The target is a bacterial thiamine-binding protein domain-containing protein.

Target sequence: MLAEFSIIPIGVGSSIGDQLAIALKIVDESGMPYKVNPMGTVVEGEWDNIMNLIKQCRDEVMKKGDRVIISITIDDRKGKQNRIEEKVASVEKRIGKILKK

Starting antibody Fv, with the heavy chain (HC) and light chain (LC) each numbered sequentially: VH: EVQLVQSGAEVKKPGSSVKVSCKASGGDFSKYRISWVRQAPGQGLEWMGAIFLWLKQINYAQKFQGRVTITADESTSTAYMELSSLRSEDTAVYYCARQLDGSFVLAYWGQGTLVTVSS VL: NFMLTQPHSVSESPGKTVTISCTRSSGSIGDNKIQWYQQRPGSAPTTVIYEDDERPSGVPDRFSGSIDSSSNSASLTISGLKTEDEADYYCQSYDRYRMSFIFGGGTKLTVL

In silico complex, binder last:
């Protein structure tokens, strides 16, 4: 299962970067496969692992604020693994280039 | 100071199961990541699996998938590893080890539990 | 999973320098940080290097770690070798794809 998610704190002004760093540290320390993109973070894992990860990111961000907006997009396919790299490699094959990653 | 104290040595027959306990002290157990690592006599270290309660994450080495069960009891700060369908090849010292926050190092180790499987 | 390959044994005289290698079979050694453990007979392993080159408190500075991307390997170097350094040494990495800890096969260090 692939999930792309973003956590956007509302009403924290210039401290948004600090709260995003908290979330990304949690993602990295989870040991799960992930990729950080400008608009969000992609993780690969099972449903419960991904949802618990996002919940812990939300809980830590909410310690310093009153409101967050969380967006989650899920690509769930039976029997697929290592899909983060596979998805990028599929695009590279179509365009005939190695992309900057 | 973090300490991991394991249950005592066990002698088991082939086909039975063993459950080893690992009591943790020092710090917030709910944020611990505990690995189980075994070492057969004269052999190297072999990772079996891990539990991370904070993320509700349990991972098993493929070799042990279906035979190993890792659990924890937050009220007693104790992790457990159960290995089923024991064979003589499962004779080993079984360690629990706590991962350091922010790293994939196993920084704190239990004293080890000898499990002997013989008929 | 990838494998970490270590020499089965190394030996050296007191006061000399020894290097123990840890070669990764597939993927890059730099994909994840390397840890090194020392294990004396009858004891649990203890950390001597983590995060490629960091020493825990209490580990002498004669222990050092390094990474060589060209040979896809990590190394543990012990200078000023002492008889108390005689032990088994294991490297360890993490396979993020399989969410698994990977140990090298271990190296017996003999101090003659």
């Amino acid at each position: 299962m692939l999930a792309e998610f973003s956590i956007i704190p509302i009403g924290v002004g210039s401290s948004i970067g600090d709260q995003l760093a908290i979330a990304l540290k949690i993602v990295d320390e989870s040991g799960m496969p992930y990729k950080v993109n400008p608009m969000g973070t992609v993780v690969e894992g099972e449903w419960d692992n991904i949802m618990n990860l996002i919940k812990q990111c939300r809980d830590e961000v909410m310690k310093k604020g009153d409101r967050v907006i969380i967006s989650i997009t899920i690509d769930d396919r039976k029997g697929k693994q290592n899909r983060i790299e596979e998805k990028v490699a599929s695009v590279e094959k179509r365009i005939g280039k190695i992309l900057k990653k | 100071e973090v300490q991991l104290v394991q249950s005592g040595a066990e002698v088991k027959k082939p086909g039975s199961s063993v459950k080893v306990s690992c009591k943790a002290s020092g710090g917030d157990f709910s944020k611990y990541r505990i690995s189980w690592v075994r070492q057969a006599p004269g052999q190297g270290l072999e990772w079996m699996g891990a539990i991370f309660l904070w993320l509700k994450q349990i991972n098993y080495a493929q070799k042990f998938q279906g035979r190993v069960t890792i659990t924890a009891d937050e009220s007693t700060s104790t992790a457990y590893m159960e290995l089923s369908s024991l064979r003589s090849e499962d004779t080993a010292v079984y360690y629990c080890a706590r991962q350091l926050d922010g790293s994939f190092v196993l920084a704190y180790w239990g004293q080890g539990t000898l499990v002997t499987v013989s008929s | 999973n990838f494998m970490l390959t270590q020499p089965h044994s190394v030996s050296e005289s007191p006061g000399k320098t020894v290097t123990i290698s840890c070669t990764r079979s597939s993927g890059s050694i730099g994909d994840n940080k390397i840890q090194w453990y020392q294990q004396r007979p009858g004891s649990a392993p203890t950390t001597v290097i983590y995060e490629d080159d960091e020493r825990p408190s209490g580990v002498p500075d004669r222990f050092s770690g390094s990474i060589d991307s060209s040979s896809n390997s990590a190394s543990l170097t012990i200078s000023g070798l002492k008889t108390e350094d005689e032990a088994d040494y294991y490297c360890q990495s993490y396979d993020r794809y399989r969410m698994s800890f990977i140990f090298g096969g271990g190296t017996k260090l003999t101090v003659l």

None of these binders was made or assayed; all structures and binding effects are computed predictions.

## Trial 1: HC Gln57 to Ser, LC Arg96 to Tyr

The variant combining HC Gln57 to Ser with LC Arg96 to Tyr was predicted to bind far less tightly than the starting design, which remained the reference.

In CDR-L3, Arg96 had formed a salt bridge with target Asp28, hydrogen-bonded to the backbone of Asp28 and Met32, and lain along the stretch from Gly31 to Tyr34. Tyrosine hydrogen-bonded to target Asp28 and Glu92, but had no charge to pair and rested only on Gly31. In CDR-H2, the shorter serine gave up Gln57's hydrogen bond to the target's Ser30 backbone and just grazed Asn49. HC Trp54 also lost a hydrogen bond to target Gln56, and HC Lys56 left target Asn52. The arginine looked like the larger loss, but the two substitutions were not separated.

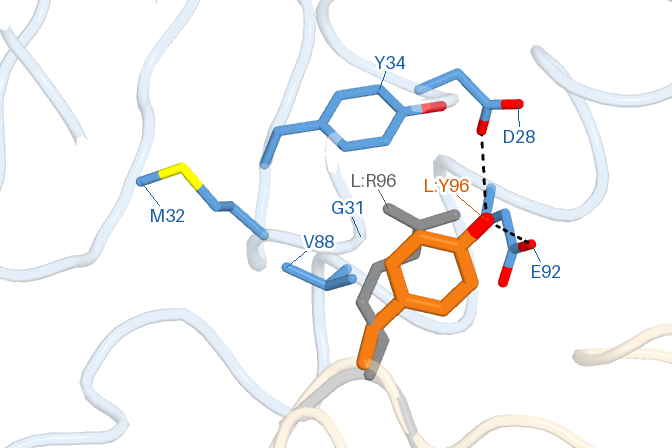
LC Arg96 (gray) to Tyr (orange), with the old binder overlaid on the new pose and target residues including Asp28, Gly31, Met32 and Glu92 in blue. Dashes in these pictures mark polar contacts in a single prediction; some don't hold up in repeat predictions, and the text doesn't count them.

## Trial 2: HC Val105 to Ala

The HC Val105 to Ala variant brought neither gain nor loss in predicted binding and was not kept.

Neither side chain at this CDR-H3 position made lasting contact with the target. Elsewhere, HC Gln57 traded its bond to the target's Ser30 backbone for contact with Asn49, and HC Lys56 came away from target Asn52. That these shifts carried no evident cost suggested some slack in this part of CDR-H2.

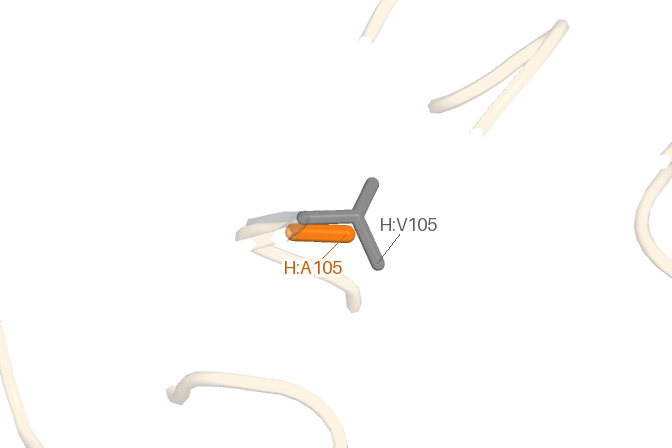
HC Val105 to Ala, with no target residue near enough to show.

## Trial 3: HC Phe52 to Asn

The binder with HC Phe52 to Asn was a comparable hit to the reference in the prediction, so the reference stood.

This CDR-H2 residue only skimmed the target, at Glu29 as phenylalanine and at Ser30 as asparagine, which may be why the ring could be spared here. HC Gln57 again exchanged its bond to target Ser30 for contact with Asn49, while LC Tyr97 gained a backbone hydrogen bond to target Arg83.

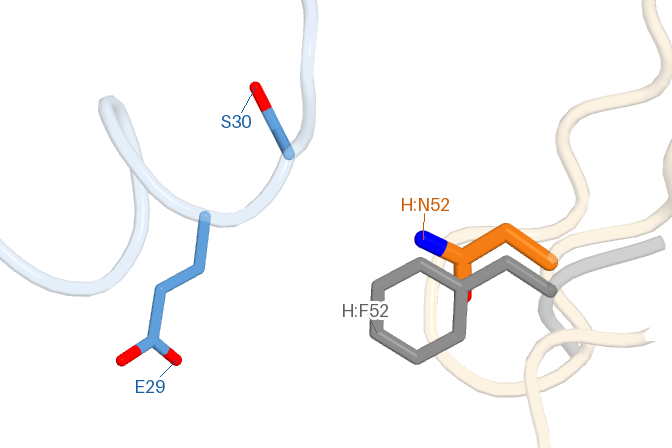
HC Phe52 to Asn beside target Glu29 and Ser30.

## Trial 4: HC Gly102 to Asn, LC Arg96 to Leu

With HC Gly102 to Asn and LC Arg96 to Leu in place, predicted binding was much weaker than for the reference, and both were discarded.

The variant could not be placed reliably on the target, so any explanation rests on the old contacts. Leucine could supply neither the charge that LC Arg96 had offered target Asp28 nor its side-chain hydrogen bonds. Gly102, in CDR-H3, had brushed target Glu29, and a side chain there might have crowded the interface or reshaped the loop. Either substitution, or both, could have been responsible.

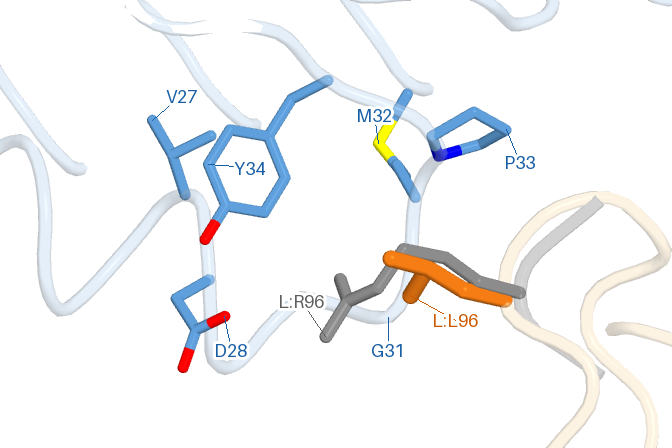
LC Arg96 to Leu, overlaid on the earlier design's pose, with target Val27, Asp28 and Gly31 through Tyr34.

## Trial 5: HC Trp54 to Asn, HC Gln57 to Glu

After HC Trp54 to Asn and HC Gln57 to Glu, the computed affinity was far lower, and the reference was retained.

No dependable binding geometry emerged for this pair of CDR-H2 substitutions. Trp54 had covered the helical target residues Ile26, Gln56 and Glu60 and hydrogen-bonded to Gln56; asparagine was probably too small to span that surface. Glutamate at HC 57 lacked the amide donor that had reached the target's Ser30 backbone, and it brought negative charge toward a site with several acidic residues. Their individual costs remained unknown.

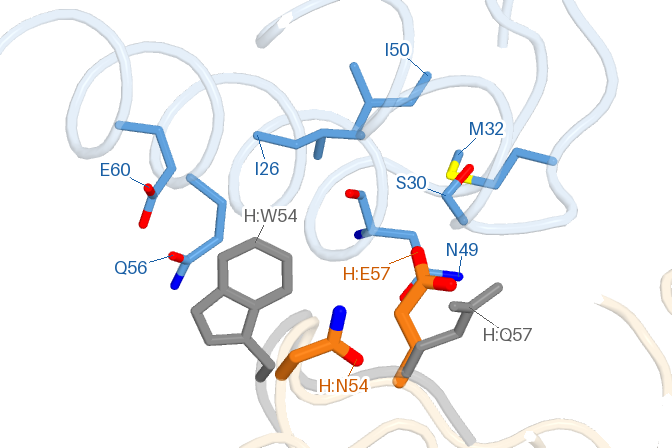
HC Trp54 to Asn and Gln57 to Glu, overlaid on the earlier design's pose, with target residues including Ile26, Ser30, Asn49, Gln56 and Glu60.

## Trial 6: HC Lys31 to Ile

The HC Lys31 to Ile variant was predicted to bind less tightly than the reference and was set aside.

Lys31, in CDR-H1, had sat near the like charge of target Lys63. Isoleucine removed that apparent repulsion but found no stable contact of its own. HC Lys56 and Gln57 shifted just as they had harmlessly in trial 2, so the contacts did not explain the decline. A hydrophobic residue may simply have been a poor match for this charged neighborhood.

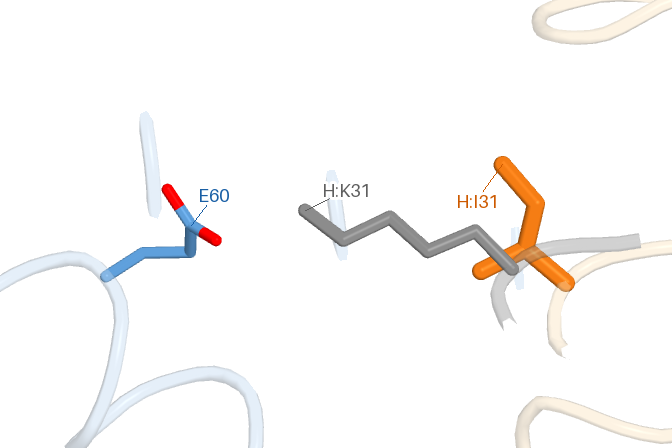
HC Lys31 to Ile near target Glu60.

## Trial 7: HC Tyr32 to His

The HC Tyr32 to His variant was a keeper, with better predicted binding, and became the reference.

Neither residue at this CDR-H1 position engaged the target consistently, and HC Leu55 lost its packing against target Leu53. Nothing in those contacts accounted for the gain. An indirect effect of the smaller ring on the shape of CDR-H1 was one possibility.

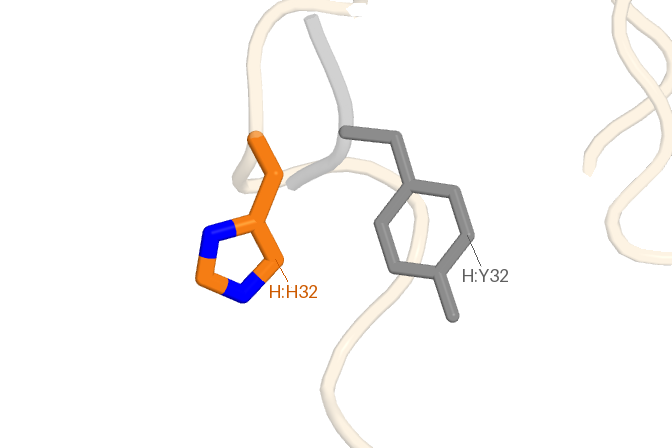
HC Tyr32 to His, with no target residue within drawing range.

## Trial 8: HC Lys31 to Arg, HC Ile34 to Met

The binder with HC Lys31 to Arg and HC Ile34 to Met was predicted to be a stronger hit than the reference, and both substitutions were carried forward alongside HC His32.

In the His32 design, HC Lys31 had formed a salt bridge with target Glu60 while still lying close to Lys63. Arginine showed neither interaction, and HC 34 had no persistent target contact before or after. Relief from the repulsion or altered packing beneath CDR-H1 might have helped, but the contacts gave no clear reason, and neither substitution could be credited alone.

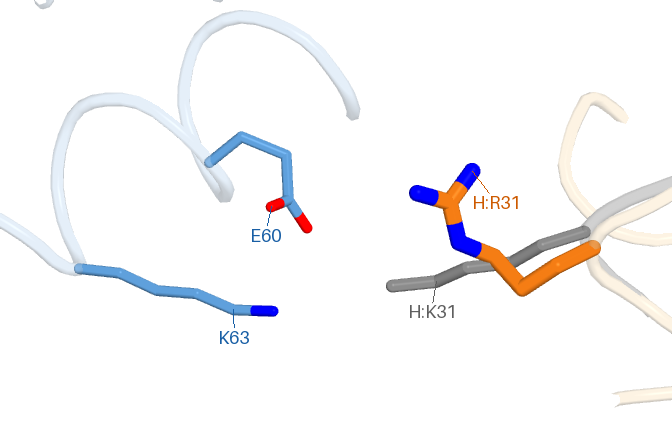
HC Lys31 to Arg with target Glu60 and Lys63.

## Trial 9: HC Phe104 to Asp

With HC Phe104 to Asp in place, modelled binding was weaker than for the reference, so phenylalanine stayed.

The CDR-H3 ring had rested against target Glu29 and Gly31, whereas aspartate held on to neither. Glycine leaves the backbone exposed for a flat ring to cover, and a short carboxylate was probably ill suited to that role, especially near the target's acidic Asp28 and Glu29. A new salt bridge from HC Arg31 to target Glu29 did not make up the difference.

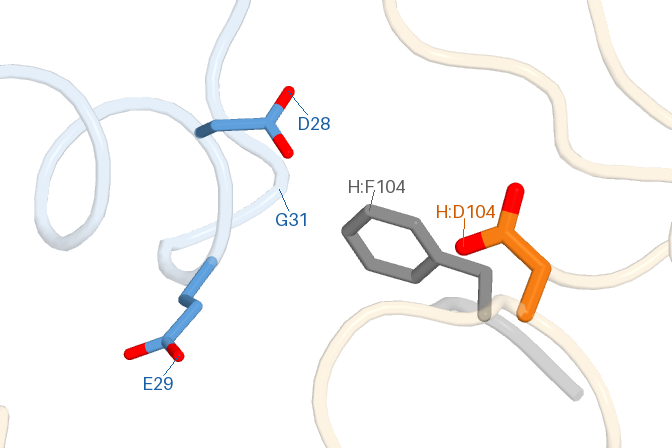
HC Phe104 to Asp with target Asp28, Glu29 and Gly31.

## Trial 10: LC Arg96 to Trp

After LC Arg96 to Trp, the predicted affinity was much lower, and the substitution was rejected.

This trial changed LC Arg96 alone, and that sufficed to leave the binder without a reliable placement. Tryptophan offered ample surface but could not reproduce the salt bridge to target Asp28, and was unlikely to bridge the backbone of Asp28 and Met32. Together with the tyrosine and leucine variants, this suggested that the site depended on arginine's charge, reach and multiple hydrogen-bond donors.

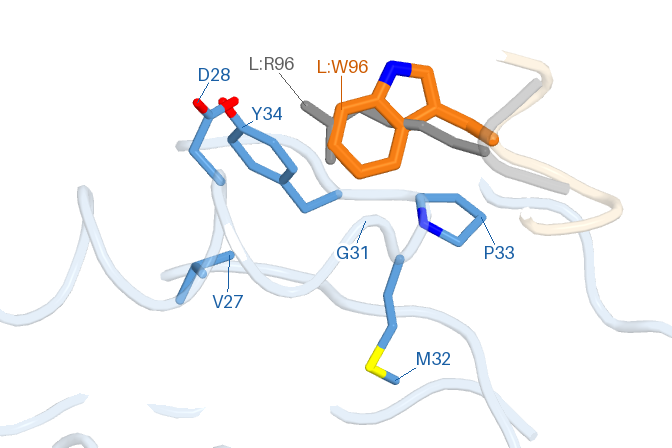
LC Arg96 to Trp, overlaid on the earlier design's pose, with target Val27, Asp28 and Gly31 through Tyr34.

## Trial 11: HC Trp54 to Tyr

The HC Trp54 to Tyr variant was predicted to bind more tightly than the reference and took its place.

Tyrosine preserved the packing against target Ile26, Gln56 and Glu60, while a hydrogen bond to Glu60 replaced the backbone hydrogen bond to Gln56. Next door, HC Leu55 now reached target Ile26. HC Arg31 gained a salt bridge with target Glu29, although it also approached the positive Lys25. The smaller ring plausibly let its neighbor settle in while presenting a hydroxyl well suited to a carboxylate.

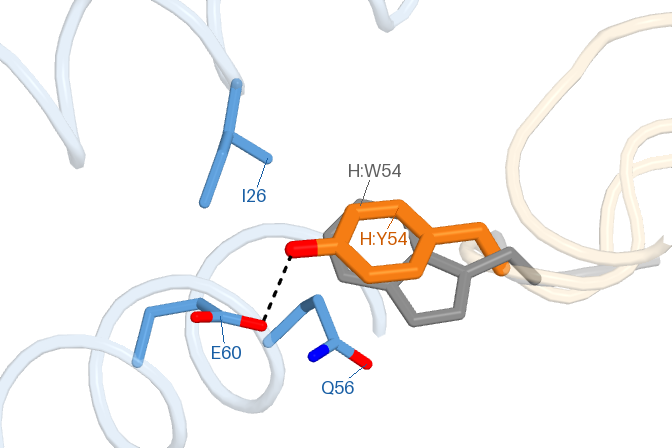
HC Trp54 to Tyr with target Ile26, Gln56 and Glu60.

## Trial 12: HC Tyr54 to Arg, LC Tyr97 to Arg

The variant with HC Tyr54 to Arg and LC Tyr97 to Arg was dropped, as its predicted binding was worse.

HC Arg54 still lay against target Ile26, Gln56 and Glu60, with salt bridges to Glu29 and Glu60 and a hydrogen bond to Gln56. In CDR-L3, Tyr97 had packed against target Pro33, Glu44 and Asn82; arginine instead paired with Glu44 and Glu85 but pressed against the like-charged Arg83. HC Leu55 moved from target Ile26 to Leu53, and HC Gly102 gained a backbone hydrogen bond to target Glu29. The new ion pairs may not have repaid the loss of two aromatic rings, though this trial could not apportion the cost.

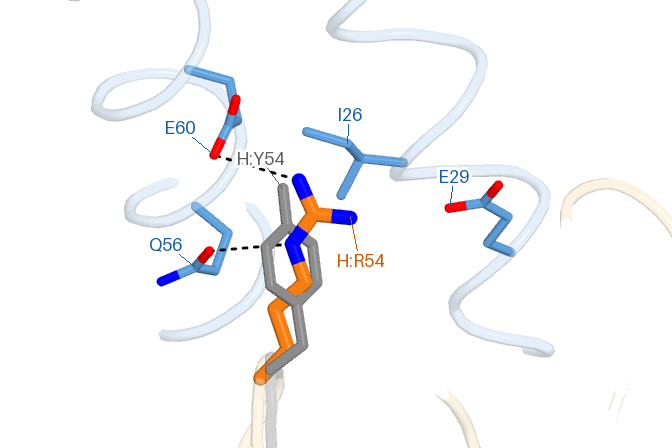
HC Tyr54 to Arg in the double variant, with target Ile26, Glu29, Gln56 and Glu60.

## Trial 13: HC Tyr54 to Arg

The binder with HC Tyr54 to Arg alone was computed to be a weaker hit than the reference, which kept its tyrosine.

Arginine again formed salt bridges with target Glu29 and Glu60 and a hydrogen bond to Gln56, but packed only against Ile26 and Gln56. Meanwhile HC Arg31 lost its bridge to target Glu29, and HC Leu55 lost target Ile26. The two arginines may have competed for one partner, and stripping water from a charged group is costly. This patch appeared to prefer an aromatic ring to added charge pairs.

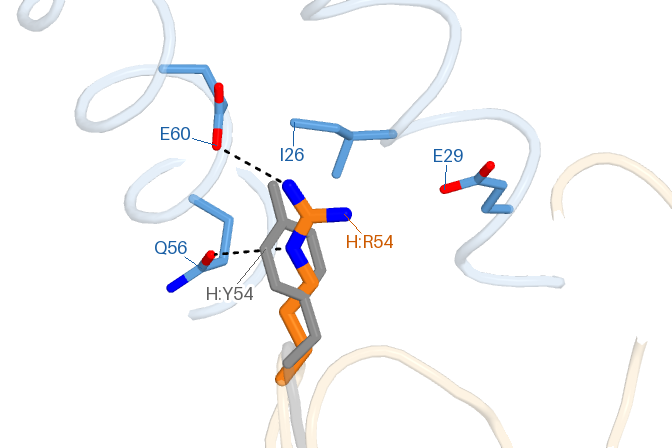
HC Tyr54 to Arg alone, with target Ile26, Glu29, Gln56 and Glu60.

## Trial 14: HC Phe52 to His

With HC Phe52 to His in place, binding was predicted to be far weaker than for the reference, and the substitution was not adopted.

Phenylalanine had only glanced off target Glu29, and histidine made no sustained contact. The larger changes were indirect: HC Tyr54 came off target Ile26, and HC Arg31 left both target Glu29 and Lys25. Since asparagine had been tolerated in trial 3, a simple need for phenylalanine did not fit. The effect may have been specific to histidine, or the position may have become more sensitive after the intervening CDR-H1 and CDR-H2 substitutions.

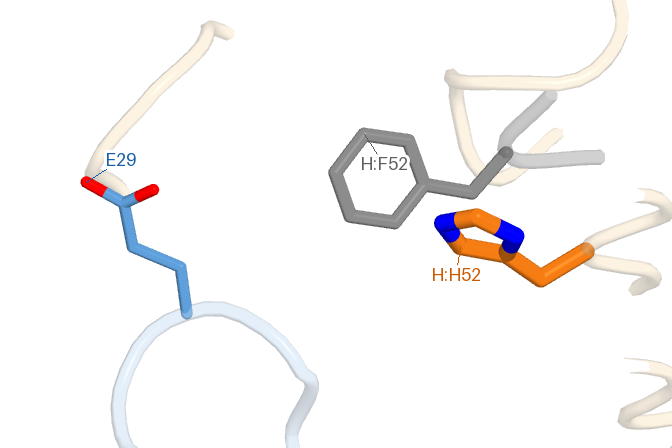
HC Phe52 to His near target Glu29.

## Trial 15: HC Leu55 to Asp, HC Phe104 to Tyr

After HC Leu55 to Asp and HC Phe104 to Tyr, the expected affinity was far lower, and the reference was unchanged.

The modelled complex was too uncertain to yield contacts. In CDR-H2, Leu55 had nestled among target Ile26, Ser30 and Gln56, where aspartate would probably bury a charge without a partner. Tyrosine at HC 104 kept the ring that had covered target Gly31 but added a hydroxyl to accommodate. The aspartate was the likelier cause on chemical grounds, although neither substitution was tried alone.

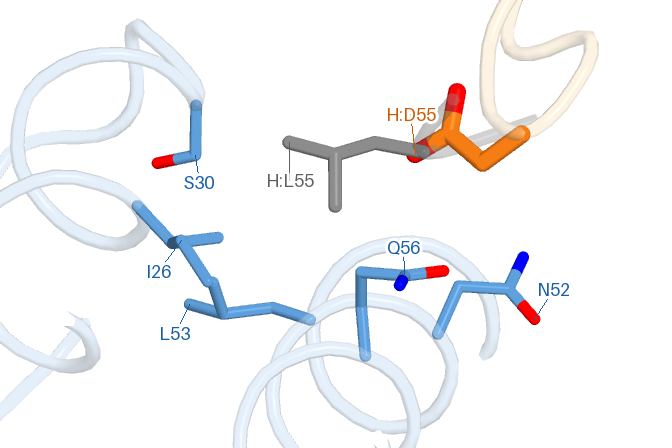
HC Leu55 to Asp, overlaid on the earlier design's pose, with target Ile26, Ser30, Asn52, Leu53 and Gln56.

## The resulting design

The best design overall was the reference from trial 11, carrying HC Lys31 to Arg, Tyr32 to His, Ile34 to Met and Trp54 to Tyr, with the LC unchanged. It was predicted to bind far better than the starting design, and its interface was modelled with confidence.

Final sequence: VH: EVQLVQSGAEVKKPGSSVKVSCKASGGDFSRHRMSWVRQAPGQGLEWMGAIFLYLKQINYAQKFQGRVTITADESTSTAYMELSSLRSEDTAVYYCARQLDGSFVLAYWGQGTLVTVSS VL: NFMLTQPHSVSESPGKTVTISCTRSSGSIGDNKIQWYQQRPGSAPTTVIYEDDERPSGVPDRFSGSIDSSSNSASLTISGLKTEDEADYYCQSYDRYRMSFIFGGGTKLTVL

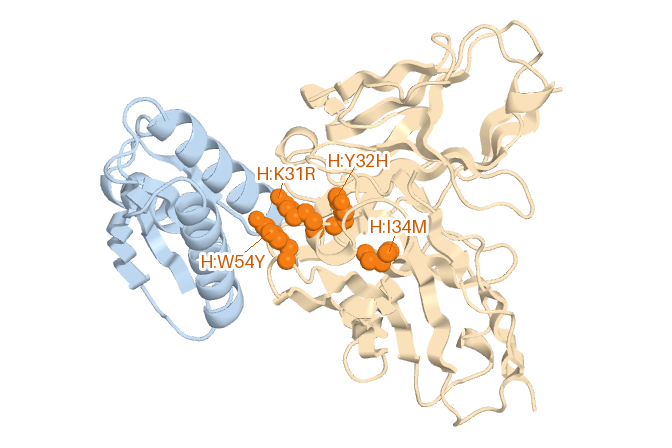
The whole final complex, with the target in pale blue, the binder in pale orange and the side chains that differ from the start as orange spheres.

## What this target wants from a binder

The predictions favored a binder that held two neighboring patches. On the target stretch from Asp28 to Tyr34, the clearest preference was for arginine at LC 96, pairing with Asp28 and bonding to the backbone. Aromatic rings at HC 104 and LC 94 covered target Gly31. HC Arg33 and LC Tyr94 added hydrogen bonds to the target backbone and LC Met99 added packing, although these three were never varied. LC Tyr97 extended the contact to target Pro33, Glu44 and Asn82.

On the helical patch of target Ile26, Gln56 and Glu60, the predictions favored an aromatic hydrogen-bond donor at HC 54, with tyrosine ahead of tryptophan, and probably a hydrophobic residue such as leucine at HC 55. In CDR-H1 they preferred a basic residue at HC 31, histidine at HC 32, and methionine at HC 34 when paired with Arg31, for reasons the contacts left largely unexplained. HC 105 tolerated alanine, and HC Gln57's bond to target Ser30 appeared dispensable.

The predictions argued against replacing LC Arg96, putting histidine at HC 52, or introducing an acid at HC 104 and, on the weaker evidence of paired substitutions, at HC 55 or 57. They also disfavored trading the ring at HC 54 for arginine, even though doing so formed salt bridges with the target's glutamates.